User: The target is a histidine phosphatase family protein from Pseudomonadota, possibly just one domain of it.

Target sequence: MSEKPTEEENPVTEYNLRAQSKKEPLKSEDSDAVRLIPKPLPLTIDLLRHGQVATPSLFSAPFEEPLGMEGWKQLTVATQGSEWDVIIAPPIRRCHDFARLLAQRLDCEFVVDKRFCELDFGEWIGLSQREIIARDPELLKQYYFQPRRFYAPGGESMDDFTTRVNQGWDDLLATYAEKRVLILTHSGVVRALLGKALDLLYQKTLRFEVGYARFTRFSVYPDGEVVLTGHGLPSLPESENL

Starting minibinder: MSRDAREDVVFALFLDAVETTGTDDSDVVYDAMLRALRRFFDDNDVDDDDYAEMLALARAIRRYYDIFQ

Structure prediction before any mutation:
Amino acid sequence: MSEKPTEEENPVTEYNLRAQSKKEPLKSEDSDAVRLIPKPLPLTIDLLRHGQVATPSLFSAPFEEPLGMEGWKQLTVATQGSEWDVIIAPPIRRCHDFARLLAQRLDCEFVVDKRFCELDFGEWIGLSQREIIARDPELLKQYYFQPRRFYAPGGESMDDFTTRVNQGWDDLLATYAEKRVLILTHSGVVRALLGKALDLLYQKTLRFEVGYARFTRFSVYPDGEVVLTGHGLPSLPESENL
Amino acid sequence: MSRDAREDVVFALFLDAVETTGTDDSDVVYDAMLRALRRFFDDNDVDDDDYAEMLALARAIRRYYDIFQ
């Protein structure tokens, strides 16, 4: 029993290997054509936390709180020299205002998606840390030490938050291929998506610093593999190949 | 000591640090918490493993202090 070795040829031998089969055309114009077919590019997803807000002393800024002058500068510097095919933002001023203008400047698709809003802190929105301590100290303890079980009064559970963020991500992956996507969003959303992509419990994602106007970059391949290729990046230098 | 007891101690020291420093500055509050936690360790014969876990809890408070803006 035997056979047909290989070499080389292989082949020969292909072989031929060759031989195998076939036949070739042995010459292998089909083989050459196959080698020249470019490999598909991944979907690139950049997450960007909004810049500093105008009044940064609150626990959770209200919906209408705009970016401050420093926040605008931070985002301008961070996005300089980068391009995207799609820009996504929640309808929250501190994300939406800059994202809309960036999409206009780049002449690219702009999508508003409320699933990328920050965790809804309900009655804690617009309060300082000291005001929350005075009102709800035991609930604040739960927030710090048992955040998975946390539920602000009138707000959103952590499970509901992560569910809607994950749905937004899954729909994005189903909608786009071989595109460069920016999501300009909030630190809690960045952490939720790190947990989704890396299969981490939420509390493990607290080990990631998510600074103002910093990028987190993923490559998503056609087989569904998601690779974190950068975190905490102050800018994304323009690439000749992407 | 239990995890609940460590959390109670660290949170009580956090509340005291906020009150005594009178500021929202997370670094100032955190430094005050660390000094108070060191005194608690010294005064109460806390073992090294419990102290290390309490330091981790204090770092968790620091990370969450400014996170959701």

Expert: All structures and outcomes here come from a prediction model rather than measurement, so real binding may differ.

User: What happens with Leu15 to Lys and Thr23 to Ala in the binder?

Expert: The pair is predicted to be harmless but no gain, so the starting design stays. Lys15, in helix 1, rests on the target's Ile133 as leucine did, probably using its hydrocarbon stem. Loop position 23 makes no lasting target contact either way.

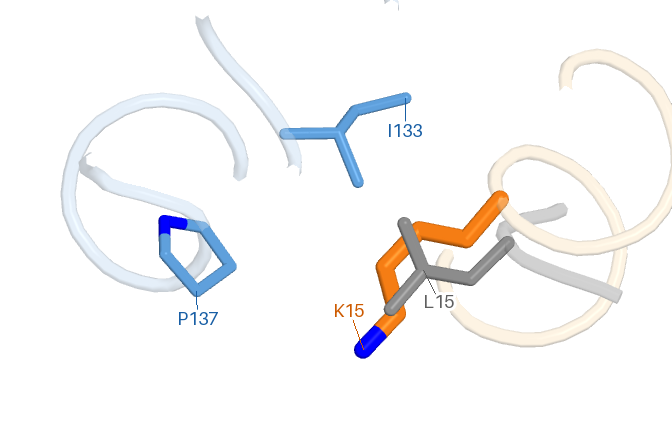
Leu15 to Lys near Ile133 and Pro137, with the old side chain gray, the new one orange and target residues blue. The close-ups each come from a single predicted structure, whose polar contacts are dashed; the text goes by what most predictions agree on, which may be fewer bonds.

User: What about Glu7 to Asp with Leu57 to Phe?

Expert: This mutant is predicted to be very harmful and is dropped. Both positions, in helices 1 and 3, still touch the target's Phe145, and Phe57 also reaches its Tyr144. The ring may crowd that spot, but the contacts don't explain so large a loss.

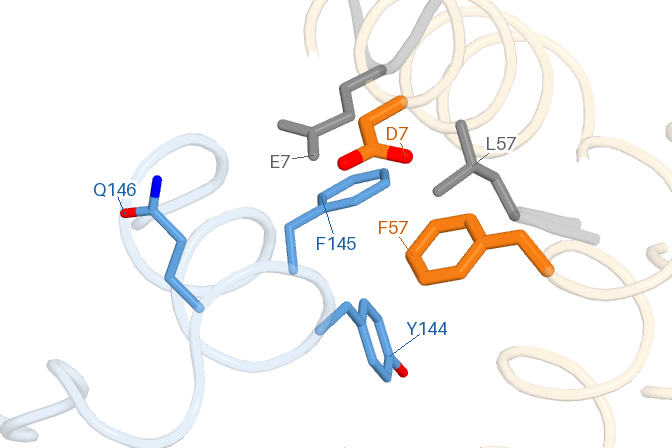
Leu57 to Phe and Glu7 to Asp beside the target's Tyr144, Phe145 and Gln146.

User: And Val10 to Arg, Leu57 to Ser and Phe68 to Met?

Expert: They are predicted to be severely harmful, leaving no reliable binding arrangement. In the starting design, which stays, Val10 and Leu57 cover the target's Phe145, while Phe68 sits among its Glu118, Phe121, Tyr143 and Gly188. Putting charged and polar groups on a greasy patch could be responsible, as could losing the ring.

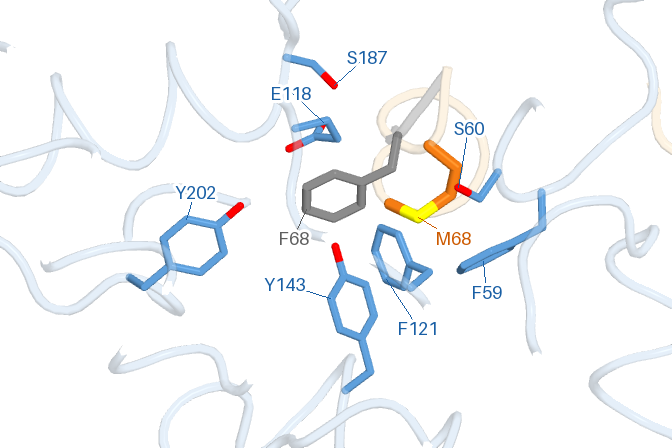
Phe68 to Met among target residues including Glu118, Phe121 and Tyr143.

User: How do Asp66 to Asn and Ile67 to Ala fare?

Expert: Together they are predicted to be helpful, giving the best design so far. Near the end of helix 3, Ile67 leaned on the target's Arg191 and made a backbone hydrogen bond to its Ser187. Ala67 keeps that bond and adds backbone bonds to the target's Arg191 and Gly188, while the binder's Phe68 reaches the target's Phe161. A smaller side chain may let the backbone settle closer. Position 66 only grazes the target, though losing its charge could also matter.

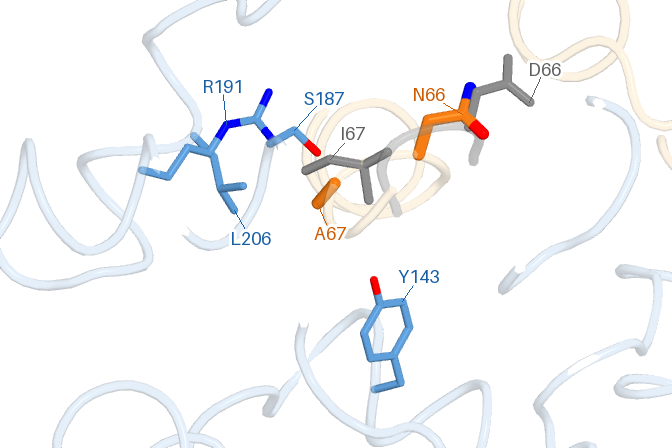
Ile67 to Ala and Asp66 to Asn near the target's Ser187 and Arg191.

User: Building on that, what do Tyr64 to Val and Phe68 to Ile do?

Expert: The change is predicted to be harmful and is not kept. Val64 loses tyrosine's contact with the target's Pro147 and the backbone bond to its Tyr143. Phe68 filled a pocket including the target's Phe121, Met158, Phe161 and Tyr202, whereas Ile68 touches only its Phe59 and Tyr143. Short, branched side chains seem unable to reach as far as the rings.

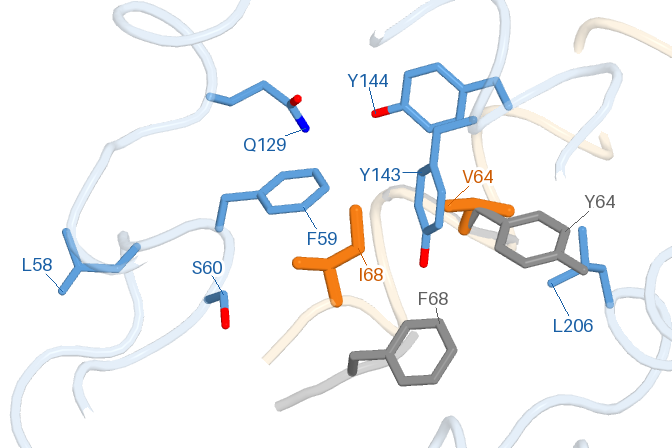
Phe68 to Ile and Tyr64 to Val near the target's Phe59, Tyr143 and Leu206, with the old binder overlaid on the new pose.

User: Suppose the mutations are Phe11 to Gly, Glu19 to Ala and Asp24 to Ser.

Expert: That is predicted to be highly harmful, with no convincing complex, so it is discarded. Phe11 lay against the target's Pro137, Leu140, Lys141 and Phe145, Glu19 formed a salt bridge with its Arg130, and Asp24 brushed the surface nearby. Glycine removes a broad hydrophobic contact and may loosen helix 1, but the lost acids could contribute too.

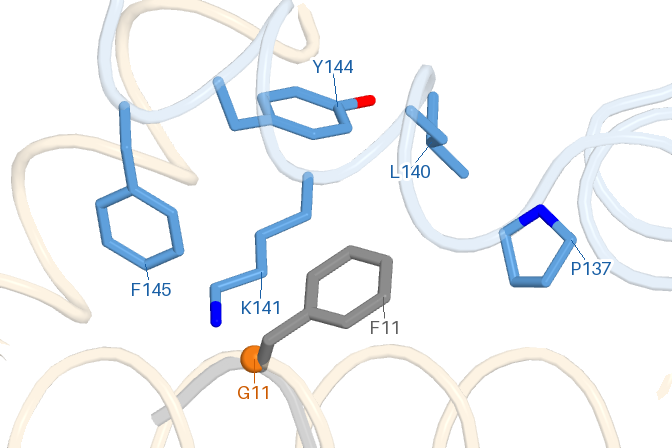
Phe11 to Gly beside the target's Pro137, Leu140, Lys141, Tyr144 and Phe145.

User: What if Leu57 to Phe comes with Ile61 to Ala?

Expert: This combination is predicted to be harmful and is set aside. Phe57 stays on the target's Phe145, but Ala61 loses that ring and keeps only its neighbor Tyr144. The binder's terminal Gln69 also loses hydrogen bonds. Both mutants containing Phe57 fare poorly, though neither tests it alone.

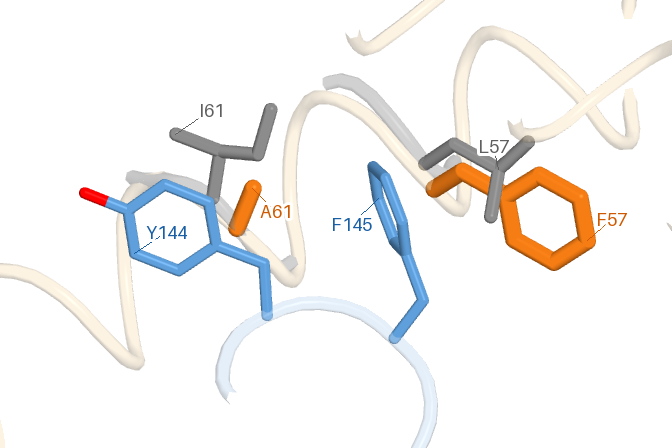
Ile61 to Ala and Leu57 to Phe against the target's Tyr144 and Phe145.

User: How about Tyr65 to Phe and Ala67 to Lys?

Expert: The pairing is predicted to be harmful, so neither carries forward. Phe65 meets the target's Gln129 as tyrosine did. Lys67 keeps the backbone bond to the target's Ser187 but loses those to its Arg191 and Gly188. A long, positive side chain plausibly fits badly beside that arginine.

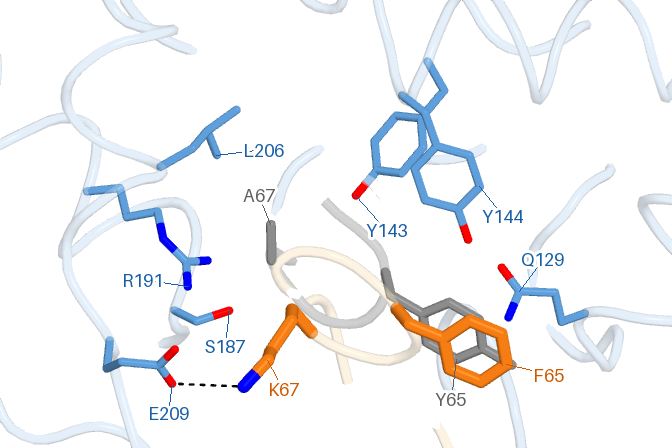
Ala67 to Lys and Tyr65 to Phe near the target's Gln129, Ser187 and Arg191.

User: And Phe41 to Arg with Ala67 to Ile?

Expert: These are also predicted to be harmful and are left behind. Ile67 trades alanine's backbone bonds for a bond to the target's Arg49, and the binder's Phe68 slips away from the target's Leu119 and Met158. Bulk at 67 may displace the tail. Position 41, in helix 2, has no stable target contact, but arginine there might disturb the fold.

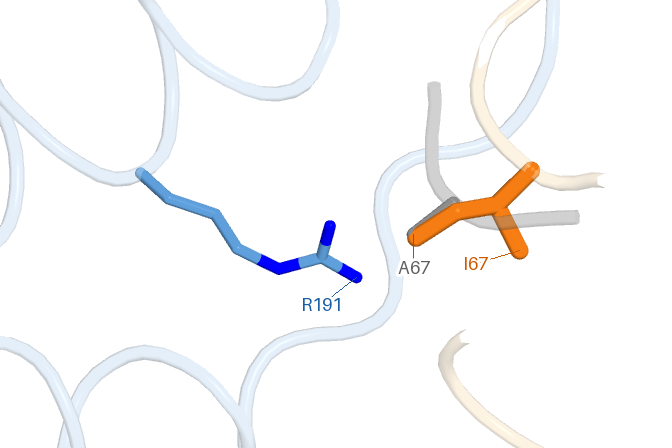
Ala67 to Ile by the target's Arg191, with the old binder overlaid on the new pose.

User: What does Phe14 to Pro do alongside Ala67 to Ile?

Expert: The mutant is predicted to be strongly harmful and is rejected. Phe14 touched the target's Gln129, Ile133 and Tyr144, while Pro14 keeps only the first. Proline tends to break helices, which may be why the binder's Val10 and Val18 lose contacts too. Ile67 bonds through its backbone to the target's Ser187 and Arg191, but no longer to its Gly188.

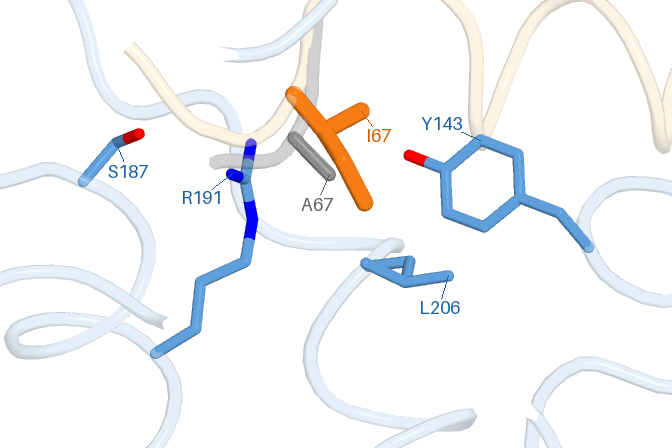
Ala67 to Ile among the target's Tyr143, Ser187, Arg191 and Leu206.

User: What comes of Phe11 to Arg, Arg63 to His and Tyr64 to Trp?

Expert: They are predicted to be very harmful, with no trustworthy placement of the binder, and are dropped. Arg11 brings positive charge to where phenylalanine lay against the target's Leu140 and Lys141. Trp64 may be too big for tyrosine's place between the target's Tyr143, Tyr144, Pro147 and Leu206. Arg63 also touched that leucine, and the effects can't be separated.

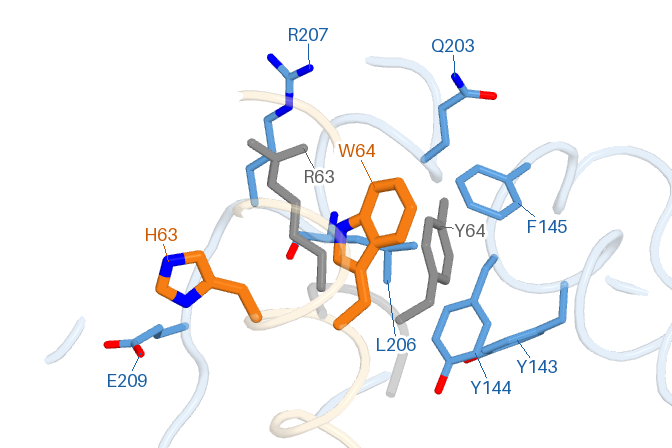
Tyr64 to Trp and Arg63 to His near the target's Tyr143, Tyr144 and Leu206.

User: How about Ala60 to Gln and Arg63 to Asp?

Expert: This pair is predicted to be helpful and becomes the best design so far. Ala60, in helix 3, scarcely reached the target's Tyr144. The longer Gln60 hydrogen-bonds to that residue's backbone and to the target's Gln203. Asp63 still touches the target's Leu206, and its negative charge may suit the nearby Arg207. Either mutation could account for the gain.

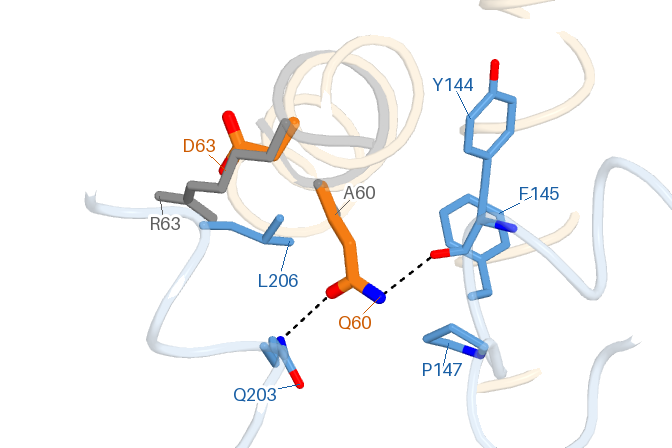
Ala60 to Gln and Arg63 to Asp near the target's Tyr144, Gln203 and Leu206.

User: From there, what about Phe14 to His, Leu15 to Met and Tyr65 to Met?

Expert: The set is predicted to be helpful, making this the best design so far. His14 keeps a ring on the target's Tyr144 and hydrogen-bonds to its Gln129, giving up contact with its Ile133 and Leu140. Met15 stays on that isoleucine. Met65 leaves the target's Phe59 and Gln129 for its Leu58, still touching its Tyr144. A polar ring may suit this partly polar patch, but no mutation is isolated, and the gain comes despite Ala67 losing some backbone bonds.

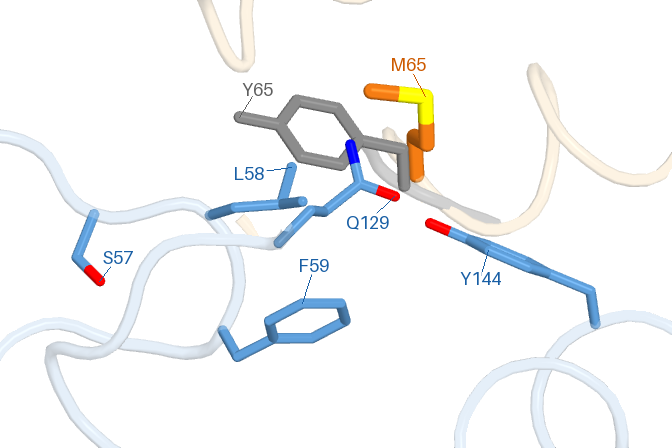
Tyr65 to Met among the target's Leu58, Phe59, Gln129 and Tyr144.

User: What happens with Glu19 to Asp, Gln60 to Ala and Asn66 to Asp?

Expert: The result is predicted to be severely harmful, so the best design so far stands. Asp19 preserves the salt bridge to the target's Arg130. However, Ala60 loses glutamine's bond to the backbone of the target's Tyr144, and Asp66 loses the backbone bond Asn66 had by now formed with its Arg191. That suggests at least one of these two amide residues matters.

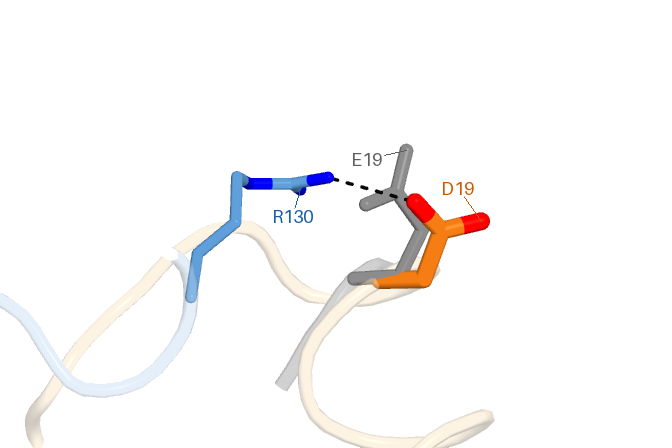
Glu19 to Asp beside the target's Arg130.

User: And Asp63 to Trp, Asn66 to Gln and Gln69 to Pro?

Expert: These are predicted to be harmful and are not adopted. Trp63 adds the target's Arg207 to the existing contact with its Leu206, but Gln66 loses the backbone bond to its Arg191. Pro69 keeps a bond to the target's Arg49 while leaving its Ser187 and Leu58. Rigid proline may restrict how the tail settles.

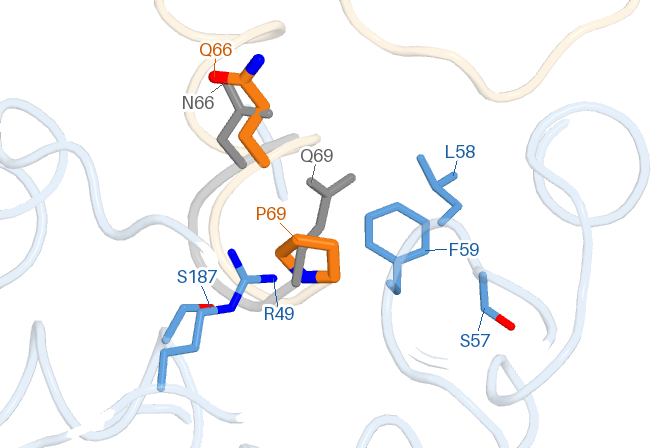
Gln69 to Pro and Asn66 to Gln near the target's Arg49, Leu58 and Ser187.

User: Which design is best overall?

Expert: It combines His14, Met15, Gln60, Asp63, Met65, Asn66 and Ala67, and is predicted to be far better than the start, with a confidently modelled interface.

Final sequence: MSRDAREDVVFALHMDAVETTGTDDSDVVYDAMLRALRRFFDDNDVDDDDYAEMLALARQIRDYMNAFQ

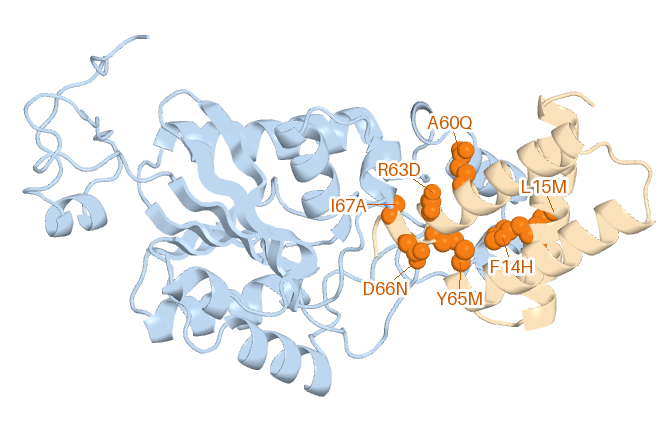
The final complex, with the target pale blue, the binder pale orange and side chains that differ from the start as orange spheres.

User: What does this target want from a binder?

Expert: The predictions favor hydrophobic packing around the target's Tyr144 and Phe145, supplied by the binder's Val10, Phe11, Leu57, Ile61 and Tyr64, with Phe68 filling the pocket by the target's Phe121 and Phe161. Around that core they favor polar partners: binder His14 for target Gln129, Gln60 for the backbone of target Tyr144, and acids at 8 and 19 for target Lys141 and Arg130. The tail does best with Asn66, a small Ala67 and Gln69, whose backbones bond near the target's Arg191 and Ser187. Position 15 accepts varied long side chains.

They disfavor replacing the rings at 11, 64 and 68, phenylalanine at 57, bulk at 67, and proline at 14 or 69. Since the mutations all come in groups, each single-position preference remains an inference.